Engineer: The target is a Crp/Fnr family transcriptional regulator from Micromonospora: MPGAALIELSRNDHIYRAGSPDAHVYVVERGQVKTQMVAASGKRCLLSVHVAGDLFGETALLGLERLESAIALTRTVLRRIPAARAAAVLAAEGSAGALARHLSIRLQHQQKVVADMVTMPSELRLAVCLQDLAERFGRRGPCGTRVDIALTQEDLSEMVGTTRTRVGQFLKRFRELEMVDFTPRSHLTVHEERLSEWISAAAH
The starting binder is a nanobody: EVQLVESGGGLVQAGGSLGLSCSASGLILSYNVNGWYRQAPGKQREFVARINRAGNTDYADTVKGRFTISRDNAKNTVYLQMNSLKPEDTAVYYCSSEDWNKQTYWGQGTLVTVSS

Predicted starting complex, target first:
Amino acid sequence: MPGAALIELSRNDHIYRAGSPDAHVYVVERGQVKTQMVAASGKRCLLSVHVAGDLFGETALLGLERLESAIALTRTVLRRIPAARAAAVLAAEGSAGALARHLSIRLQHQQKVVADMVTMPSELRLAVCLQDLAERFGRRGPCGTRVDIALTQEDLSEMVGTTRTRVGQFLKRFRELEMVDFTPRSHLTVHEERLSEWISAAAH
Amino acid sequence: EVQLVESGGGLVQAGGSLGLSCSASGLILSYNVNGWYRQAPGKQREFVARINRAGNTDYADTVKGRFTISRDNAKNTVYLQMNSLKPEDTAVYYCSSEDWNKQTYWGQGTLVTVSS
Repeated sequence: MPGAALIELSRNDHIYRAGSPDAHVYVVERGQVKTQMVAASGKRCLLSVHVAGDLFGETALLGLERLESAIALTRTVLRRIPAARAAAVLAAEGSAGALARHLSIRLQHQQKVVADMVTMPSELRLAVCLQDLAERFGRRGPCGTRVDIALTQEDLSEMVGTTRTRVGQFLKRFRELEMVDFTPRSHLTVHEERLSEWISAAAH
Repeated sequence: EVQLVESGGGLVQAGGSLGLSCSASGLILSYNVNGWYRQAPGKQREFVARINRAGNTDYADTVKGRFTISRDNAKNTVYLQMNSLKPEDTAVYYCSSEDWNKQTYWGQGTLVTVSS
């Protein structure tokens, strides 16, 4: 996209903070980004993970204030695009319908997350979350699907809506059931078929 | 309106190469899991290759090492490069895209015929 500036961020740097006057949209060139909301109490809710090729911060196209912060999970390179420039390019290229459809699908996904929070116990929600991460971001291999997203157990707790301690307990149980595998020095590996079978049985 | 359009199919001799492409409108491929499937006459549709949101790829054993899936996010297009083609690769090839809600969109298919 013409006029985009490349910016580089270190792990844990903020791209923008909730409430800031940042009027840009971003495309991930390399690295990983999380978005989150922080309540007045300090409690956090992880909203989304973005990887290379993803657009985020698109509410700036509508002139809305940010409700969320964006934070680099790894060393990250972004294309930063002024919202007015992005809006003009979308209009000129006729891509607004494609963007609207993708935003609607993201809305449907968030509505499902909300529904799951009110209808499912947290252990099942973690299992569904891991299934989604493996499906969308995983690298399949002979020993299972390695999830290459740099999320901590605390990040998972903020995504699922439970405590880090309970996530740890659930992951230990999932390992005992041979649905996941992990060590302190390795990425989380998901056994997708076993996990899917457990989810199906637990949802009934 | 969501539309996936395959192109690049045709007749090719065994040992040859062919590149397929799949252009999308009404959705952004980089947000989905994209794939290629094929269906030979009288057989069920079978998995060929898949590329997920992070760019990680997966292949059926029968094509591993010969076929390569890739995606160009700027062109909103996914590709299948097929090398060392065999008569057994003859099929209609379908592009797929699966969104967050597990909705799968399919193209119309493009015929690949590999002659001996």
How does it sit?

Analyst: All structures and binding effects here are computed, not measured. Nanobody numbering is sequential. CDR1 lies against the target's helical Arg101 and His102, CDR2 covers its Arg136 to Arg140, and CDR3 reaches its Ile105, His109 and Glu135. Each mutant is compared with the template, the best binder so far.

Engineer: Quick sanity check on tyrosine 105 to glutamate in CDR3: gain, loss, or wash?

Analyst: A predicted wash. Tyr105 hydrogen-bonds to target Arg101, whereas glutamate finds no steady partner despite its complementary charge. That bond seems dispensable.

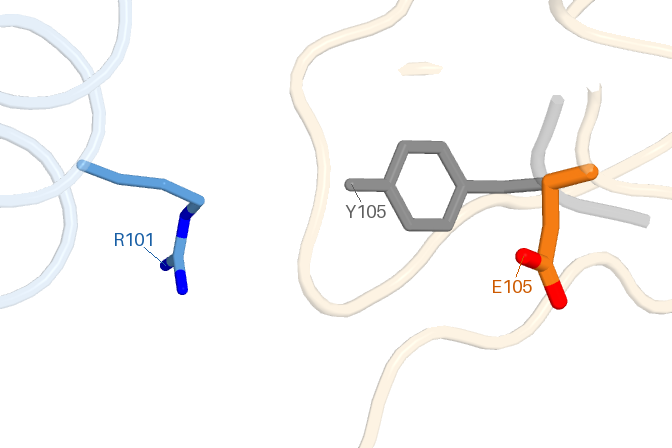
Tyrosine 105 to glutamate near Arg101, with the old side chain gray, the new one orange and target residues blue. These views use one predicted model apiece and draw its polar contacts as dashes; the discussion ignores those that don't recur across predictions.

Engineer: How does binding compare with isoleucine 28 to leucine in CDR1 plus lysine 102 to serine in CDR3?

Analyst: It is predicted to be far weaker. Ile28 rests on target His102, and Lys102 forms a salt bridge with target Glu135. The mutant has no reliable pose, and either substitution could be responsible.

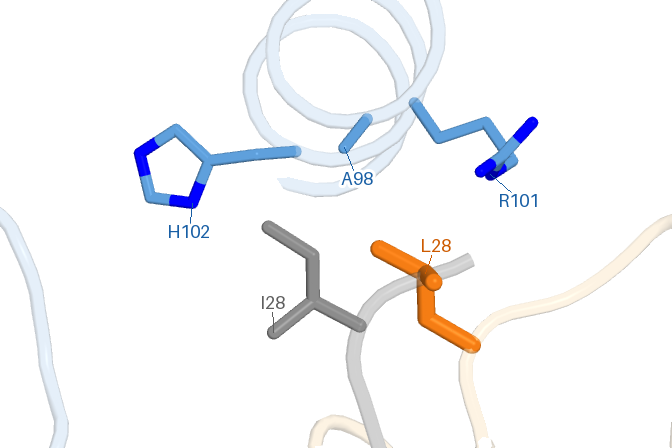
Isoleucine 28 to leucine near target Ala98, Arg101 and His102.

Engineer: Do tyrosine 31 to methionine and asparagine 32 to threonine, both in CDR1, enhance binding?

Analyst: No, predicted binding is about the same. Methionine keeps tyrosine's packing on target Asp54 and His102 but drops its hydrogen bond to the target's Leu55 backbone. Neither residue at 32 makes steady contact. New hydrogen bonds from binder Trp100 may compensate.

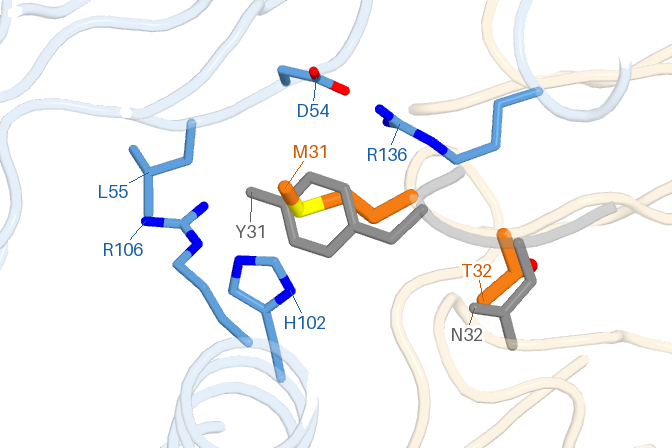
Tyrosine 31 to methionine and asparagine 32 to threonine, with target Asp54, Leu55 and His102.

Engineer: Does alanine 54 to tyrosine in CDR2 make this a weaker binder?

Analyst: Yes, weaker in the prediction. Alanine sits against target Phe137, while the tyrosine mutant cannot be placed with confidence. The rigid ring may fit poorly there.

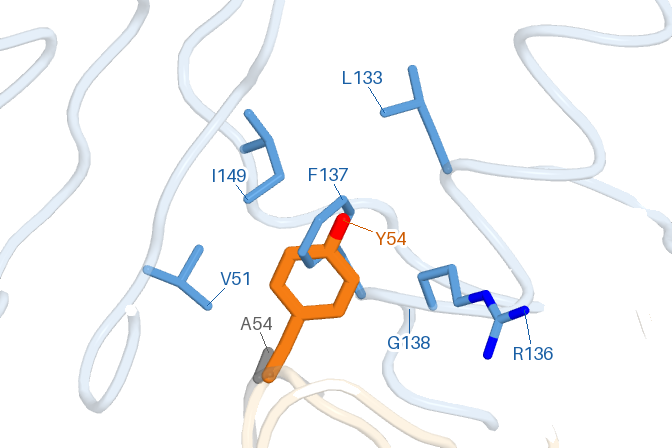
Alanine 54 to tyrosine, overlaid on the template's pose near target Val51, Phe137 and Ile149.

Engineer: Do isoleucine 28 to threonine and, in CDR2, aspartate 58 to valine improve binding, or are they a liability?

Analyst: They are a large predicted liability, leaving no dependable pose. Threonine offers target His102 less hydrophobic surface, and valine cannot replace Asp58's salt bridge with target Arg140. Either loss might matter.

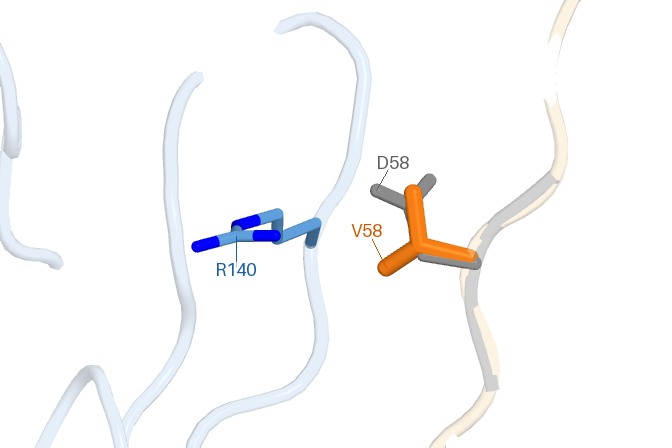
Aspartate 58 to valine, overlaid on the template's pose beside target Arg140.

Engineer: Asparagine 32 to tyrosine with alanine 54 to tyrosine: gain, loss, or wash?

Analyst: A large predicted loss, again with an uncertain pose. Tyr54 alone costs less, so Tyr32 probably adds harm. Contacts don't explain why, since Asn32 has no steady target partner.

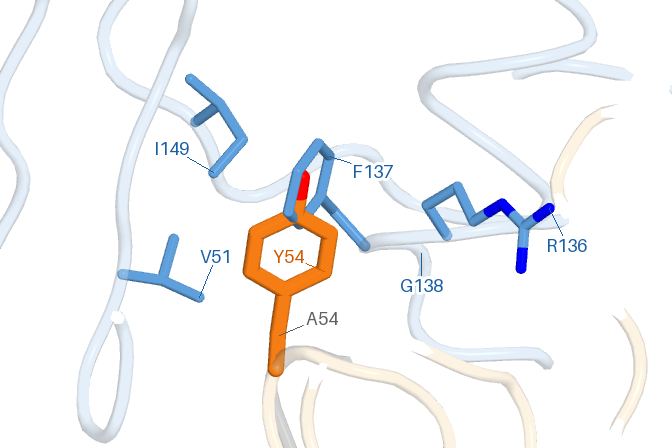
Alanine 54 to tyrosine, overlaid on the template's pose near target Arg136, Phe137 and Gly138.

Engineer: Describe binding with asparagine 56 to histidine in CDR2 and glutamate 98 to lysine in CDR3.

Analyst: It is predicted to be far tighter, and this becomes the template. Glu98 sits near target Glu135, like charge against like, whereas lysine makes a salt bridge there. His56 keeps the packing on target Gly138 and Arg139, trading asparagine's hydrogen bonds for one to target Asp148. Relieving repulsion is a plausible cause, but neither substitution is isolated.

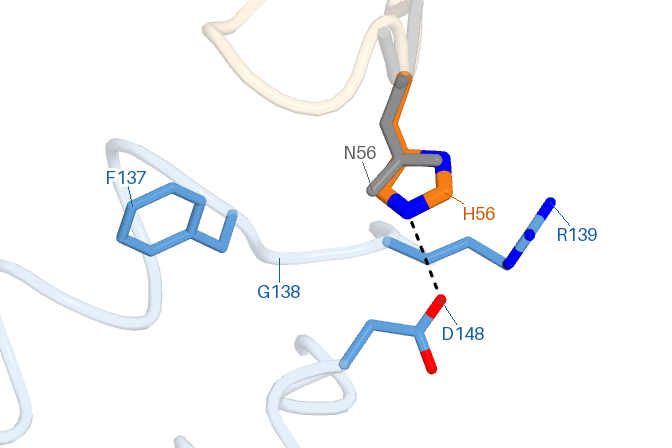
Asparagine 56 to histidine, with target Gly138, Arg139 and Asp148.

Engineer: Do alanine 54 to isoleucine and, in CDR3, tryptophan 100 to lysine enhance binding?

Analyst: No, computed binding hardly changes. Isoleucine extends alanine's contact with target Phe137 to Val51 and Asp148. Lysine, like tryptophan, lies against target His109, but brings positive charge near target Arg136. A gain and a penalty may cancel.

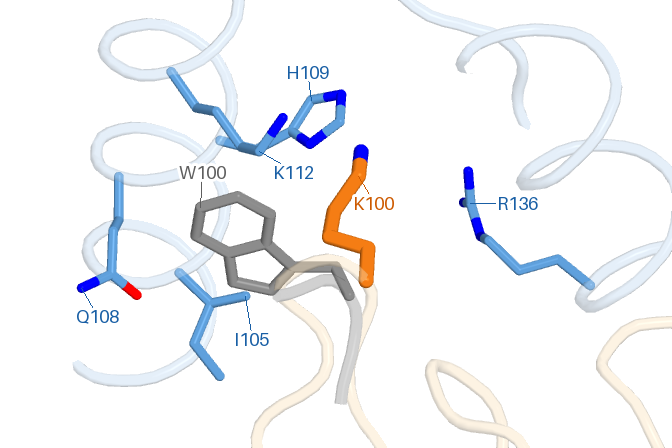
Tryptophan 100 to lysine, with target Ile105, His109 and Arg136.

Engineer: Does alanine 54 to leucine alone weaken binding?

Analyst: No, it is predicted to strengthen it, and Leu54 joins the template. Although alanine's backbone hydrogen bond to target Arg136 goes, leucine nestles against target Val51, Phe137 and Asp148. This patch seems to suit a branched aliphatic side chain better than tyrosine's ring.

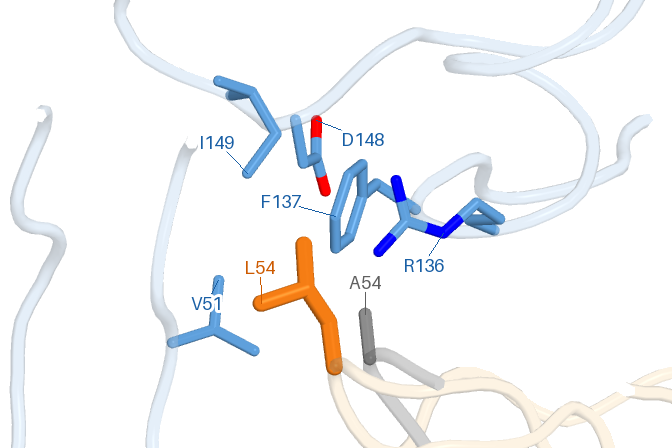
Alanine 54 to leucine, with target Val51, Phe137 and Asp148.

Engineer: In CDR3, lysine 98 to asparagine, aspartate 99 to tryptophan and lysine 102 to asparagine: improvement or liability?

Analyst: A predicted liability. Asn98 keeps only a hydrogen bond to target Glu135, and Asn102 gives up salt bridges with target Asp132 and Glu135. Trp99 extends aspartate's contact with target Ile105 to Gln108, apparently too little to offset the lost charge pairing.

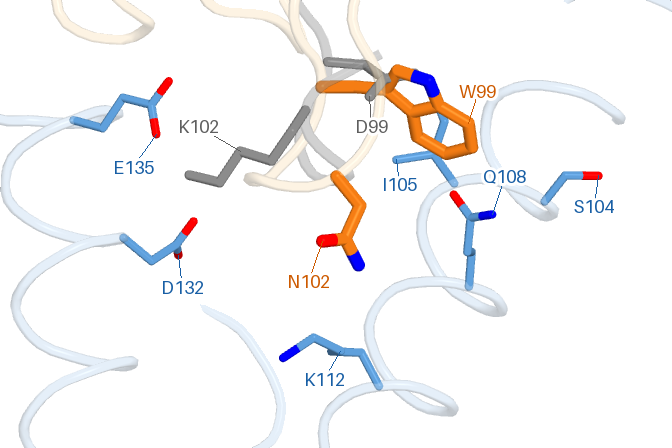
Aspartate 99 to tryptophan and lysine 102 to asparagine, with target Ile105, Gln108, Asp132 and Glu135.

Engineer: Tryptophan 100 to histidine, asparagine 101 to serine and glutamine 103 to asparagine, all in CDR3: gain, loss, or wash?

Analyst: A predicted gain, and all three enter the template. His100 keeps tryptophan's hydrogen bonds to target His109 and Asp132 and adds one to Arg136. Ser101 retains asparagine's bonds to target Ile105 and Gln108 and adds one to His109. Asn103 bonds to target Gln108, where glutamine has no steady contact. The richer polar network probably helps.

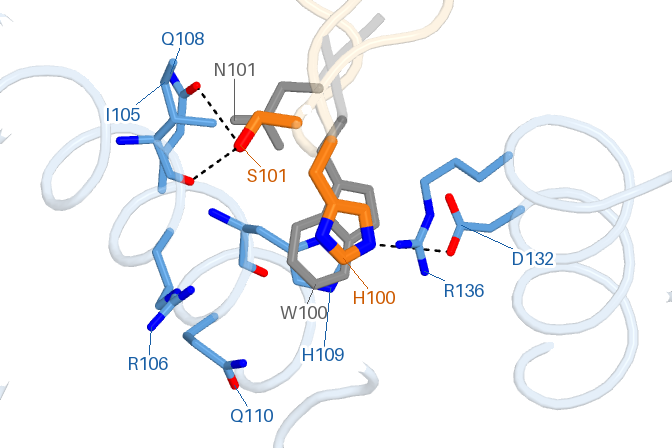
Tryptophan 100 to histidine and asparagine 101 to serine, with target Gln108, His109, Asp132 and Arg136.

Engineer: How does binding compare with histidine 56 to glutamine and serine 101 to isoleucine?

Analyst: It is expected to be much the same. Gln56 keeps the hydrogen bond to target Asp148 but loses the one His56 now makes to Arg139. Ile101 replaces serine's hydrogen bonds with packing on target Ile105, Gln108 and His109, perhaps an even trade.

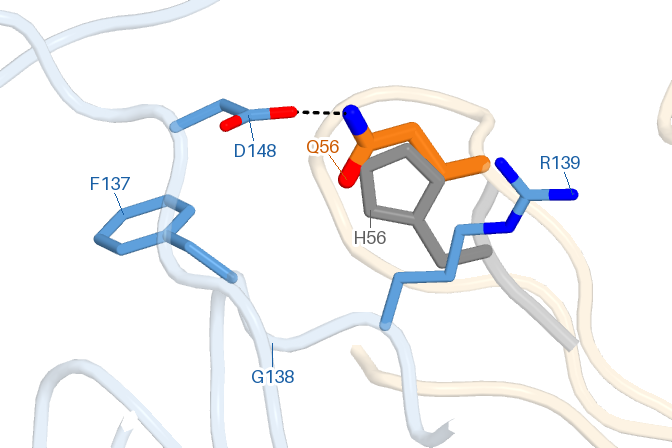
Histidine 56 to glutamine, with target Arg139 and Asp148.

Engineer: Do histidine 56 to asparagine, histidine 100 to tryptophan and lysine 102 to serine enhance binding?

Analyst: No, they reduce predicted binding. Asn56 remains well bonded, but Trp100 lacks histidine's bonds to target Asp132 and Arg136, and Ser102 forfeits both of lysine's salt bridges. The CDR3 losses look the likelier cause.

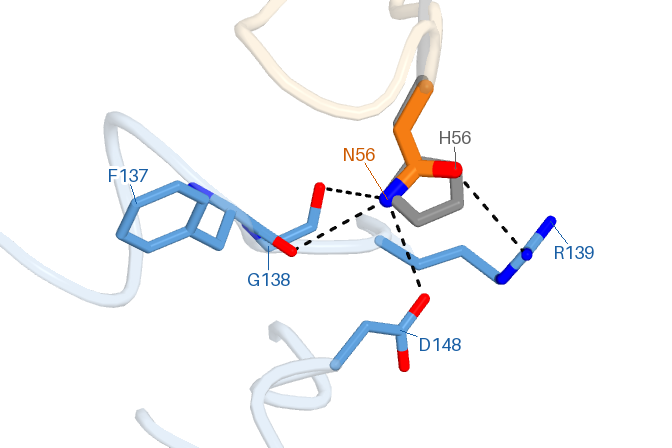
Histidine 56 to asparagine, with target Phe137, Gly138, Arg139 and Asp148.

Engineer: Do tyrosine 31 to methionine and, in CDR2, asparagine 52 to glutamine weaken binding?

Analyst: Yes, the prediction is weaker. Met31 still touches target His102. The longer Gln52 keeps a hydrogen bond to the target's Gly138 backbone but loses the one to Arg136 and the packing on Phe137. With Met31 tolerated in an earlier pair, suspicion falls on Gln52.

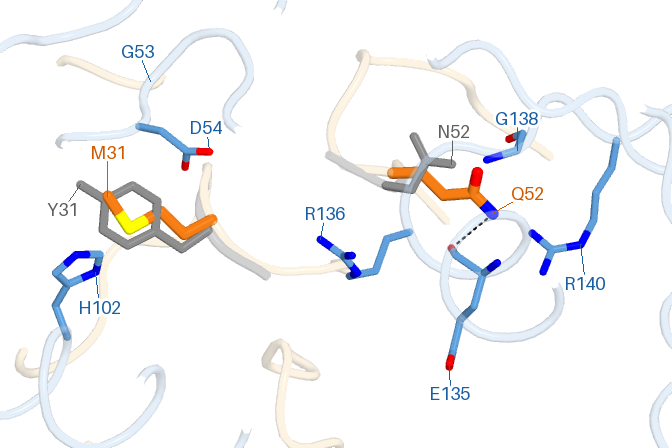
Asparagine 52 to glutamine and tyrosine 31 to methionine, with target His102, Arg136 and Gly138.

Engineer: Glycine 26 to lysine and valine 33 to glutamine in CDR1, with arginine 50 to glutamate in CDR2: improvement or liability?

Analyst: A large predicted liability. Glu50 turns repulsion from target Arg140 into a salt bridge. However, Lys26 only grazes target Arg101, losing glycine's backbone hydrogen bond, and Gln33 gives up valine's packing on target Glu135 and Arg136. Binder His100 also loses hydrogen bonds. These costs apparently outweigh the new charge pair.

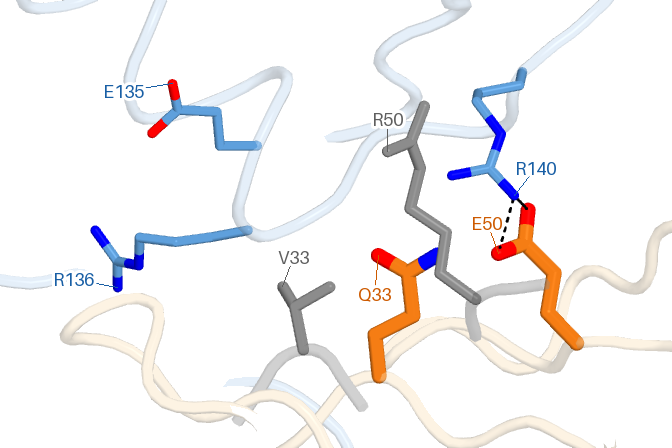
Valine 33 to glutamine and arginine 50 to glutamate, with target Glu135, Arg136 and Arg140.

Engineer: Which design is best overall?

Analyst: The template carrying Leu54, His56, Lys98, His100, Ser101 and Asn103: EVQLVESGGGLVQAGGSLGLSCSASGLILSYNVNGWYRQAPGKQREFVARINRLGHTDYADTVKGRFTISRDNAKNTVYLQMNSLKPEDTAVYYCSSKDHSKNTYWGQGTLVTVSS
It has a confident modelled interface and is predicted to bind far better than the start.

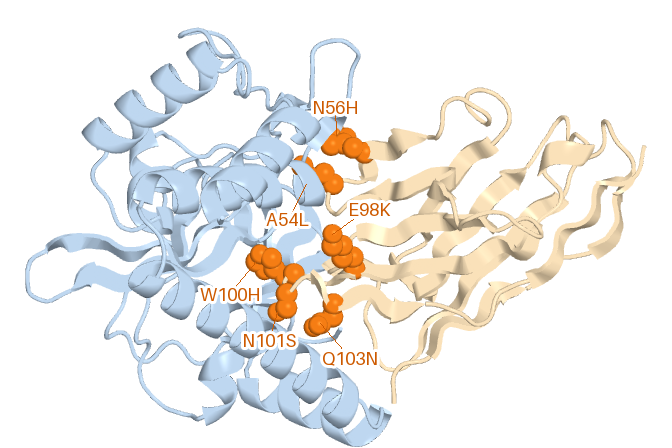
The final complex, with the target pale blue, the binder pale orange and changed side chains as orange spheres.

Engineer: What does this target want from a binder?

Analyst: The predictions favor lysines at binder positions 98 and 102, facing the target's acidic Asp132 and Glu135, and leucine at 54 against its Val51 and Phe137. They favor hydrogen-bonding residues at 100 and 103 along the target's helices, and at 56 near its Asp148, while 101 seems to accept polar or hydrophobic contact.

They also support keeping the binder's Gly26, Ile28, Val33, Asn52 and Asp58, though, like most of these preferences, that rests on combined substitutions. Avoid tyrosine at 54, negative charge facing target Glu135, and giving up established packing for one new salt bridge.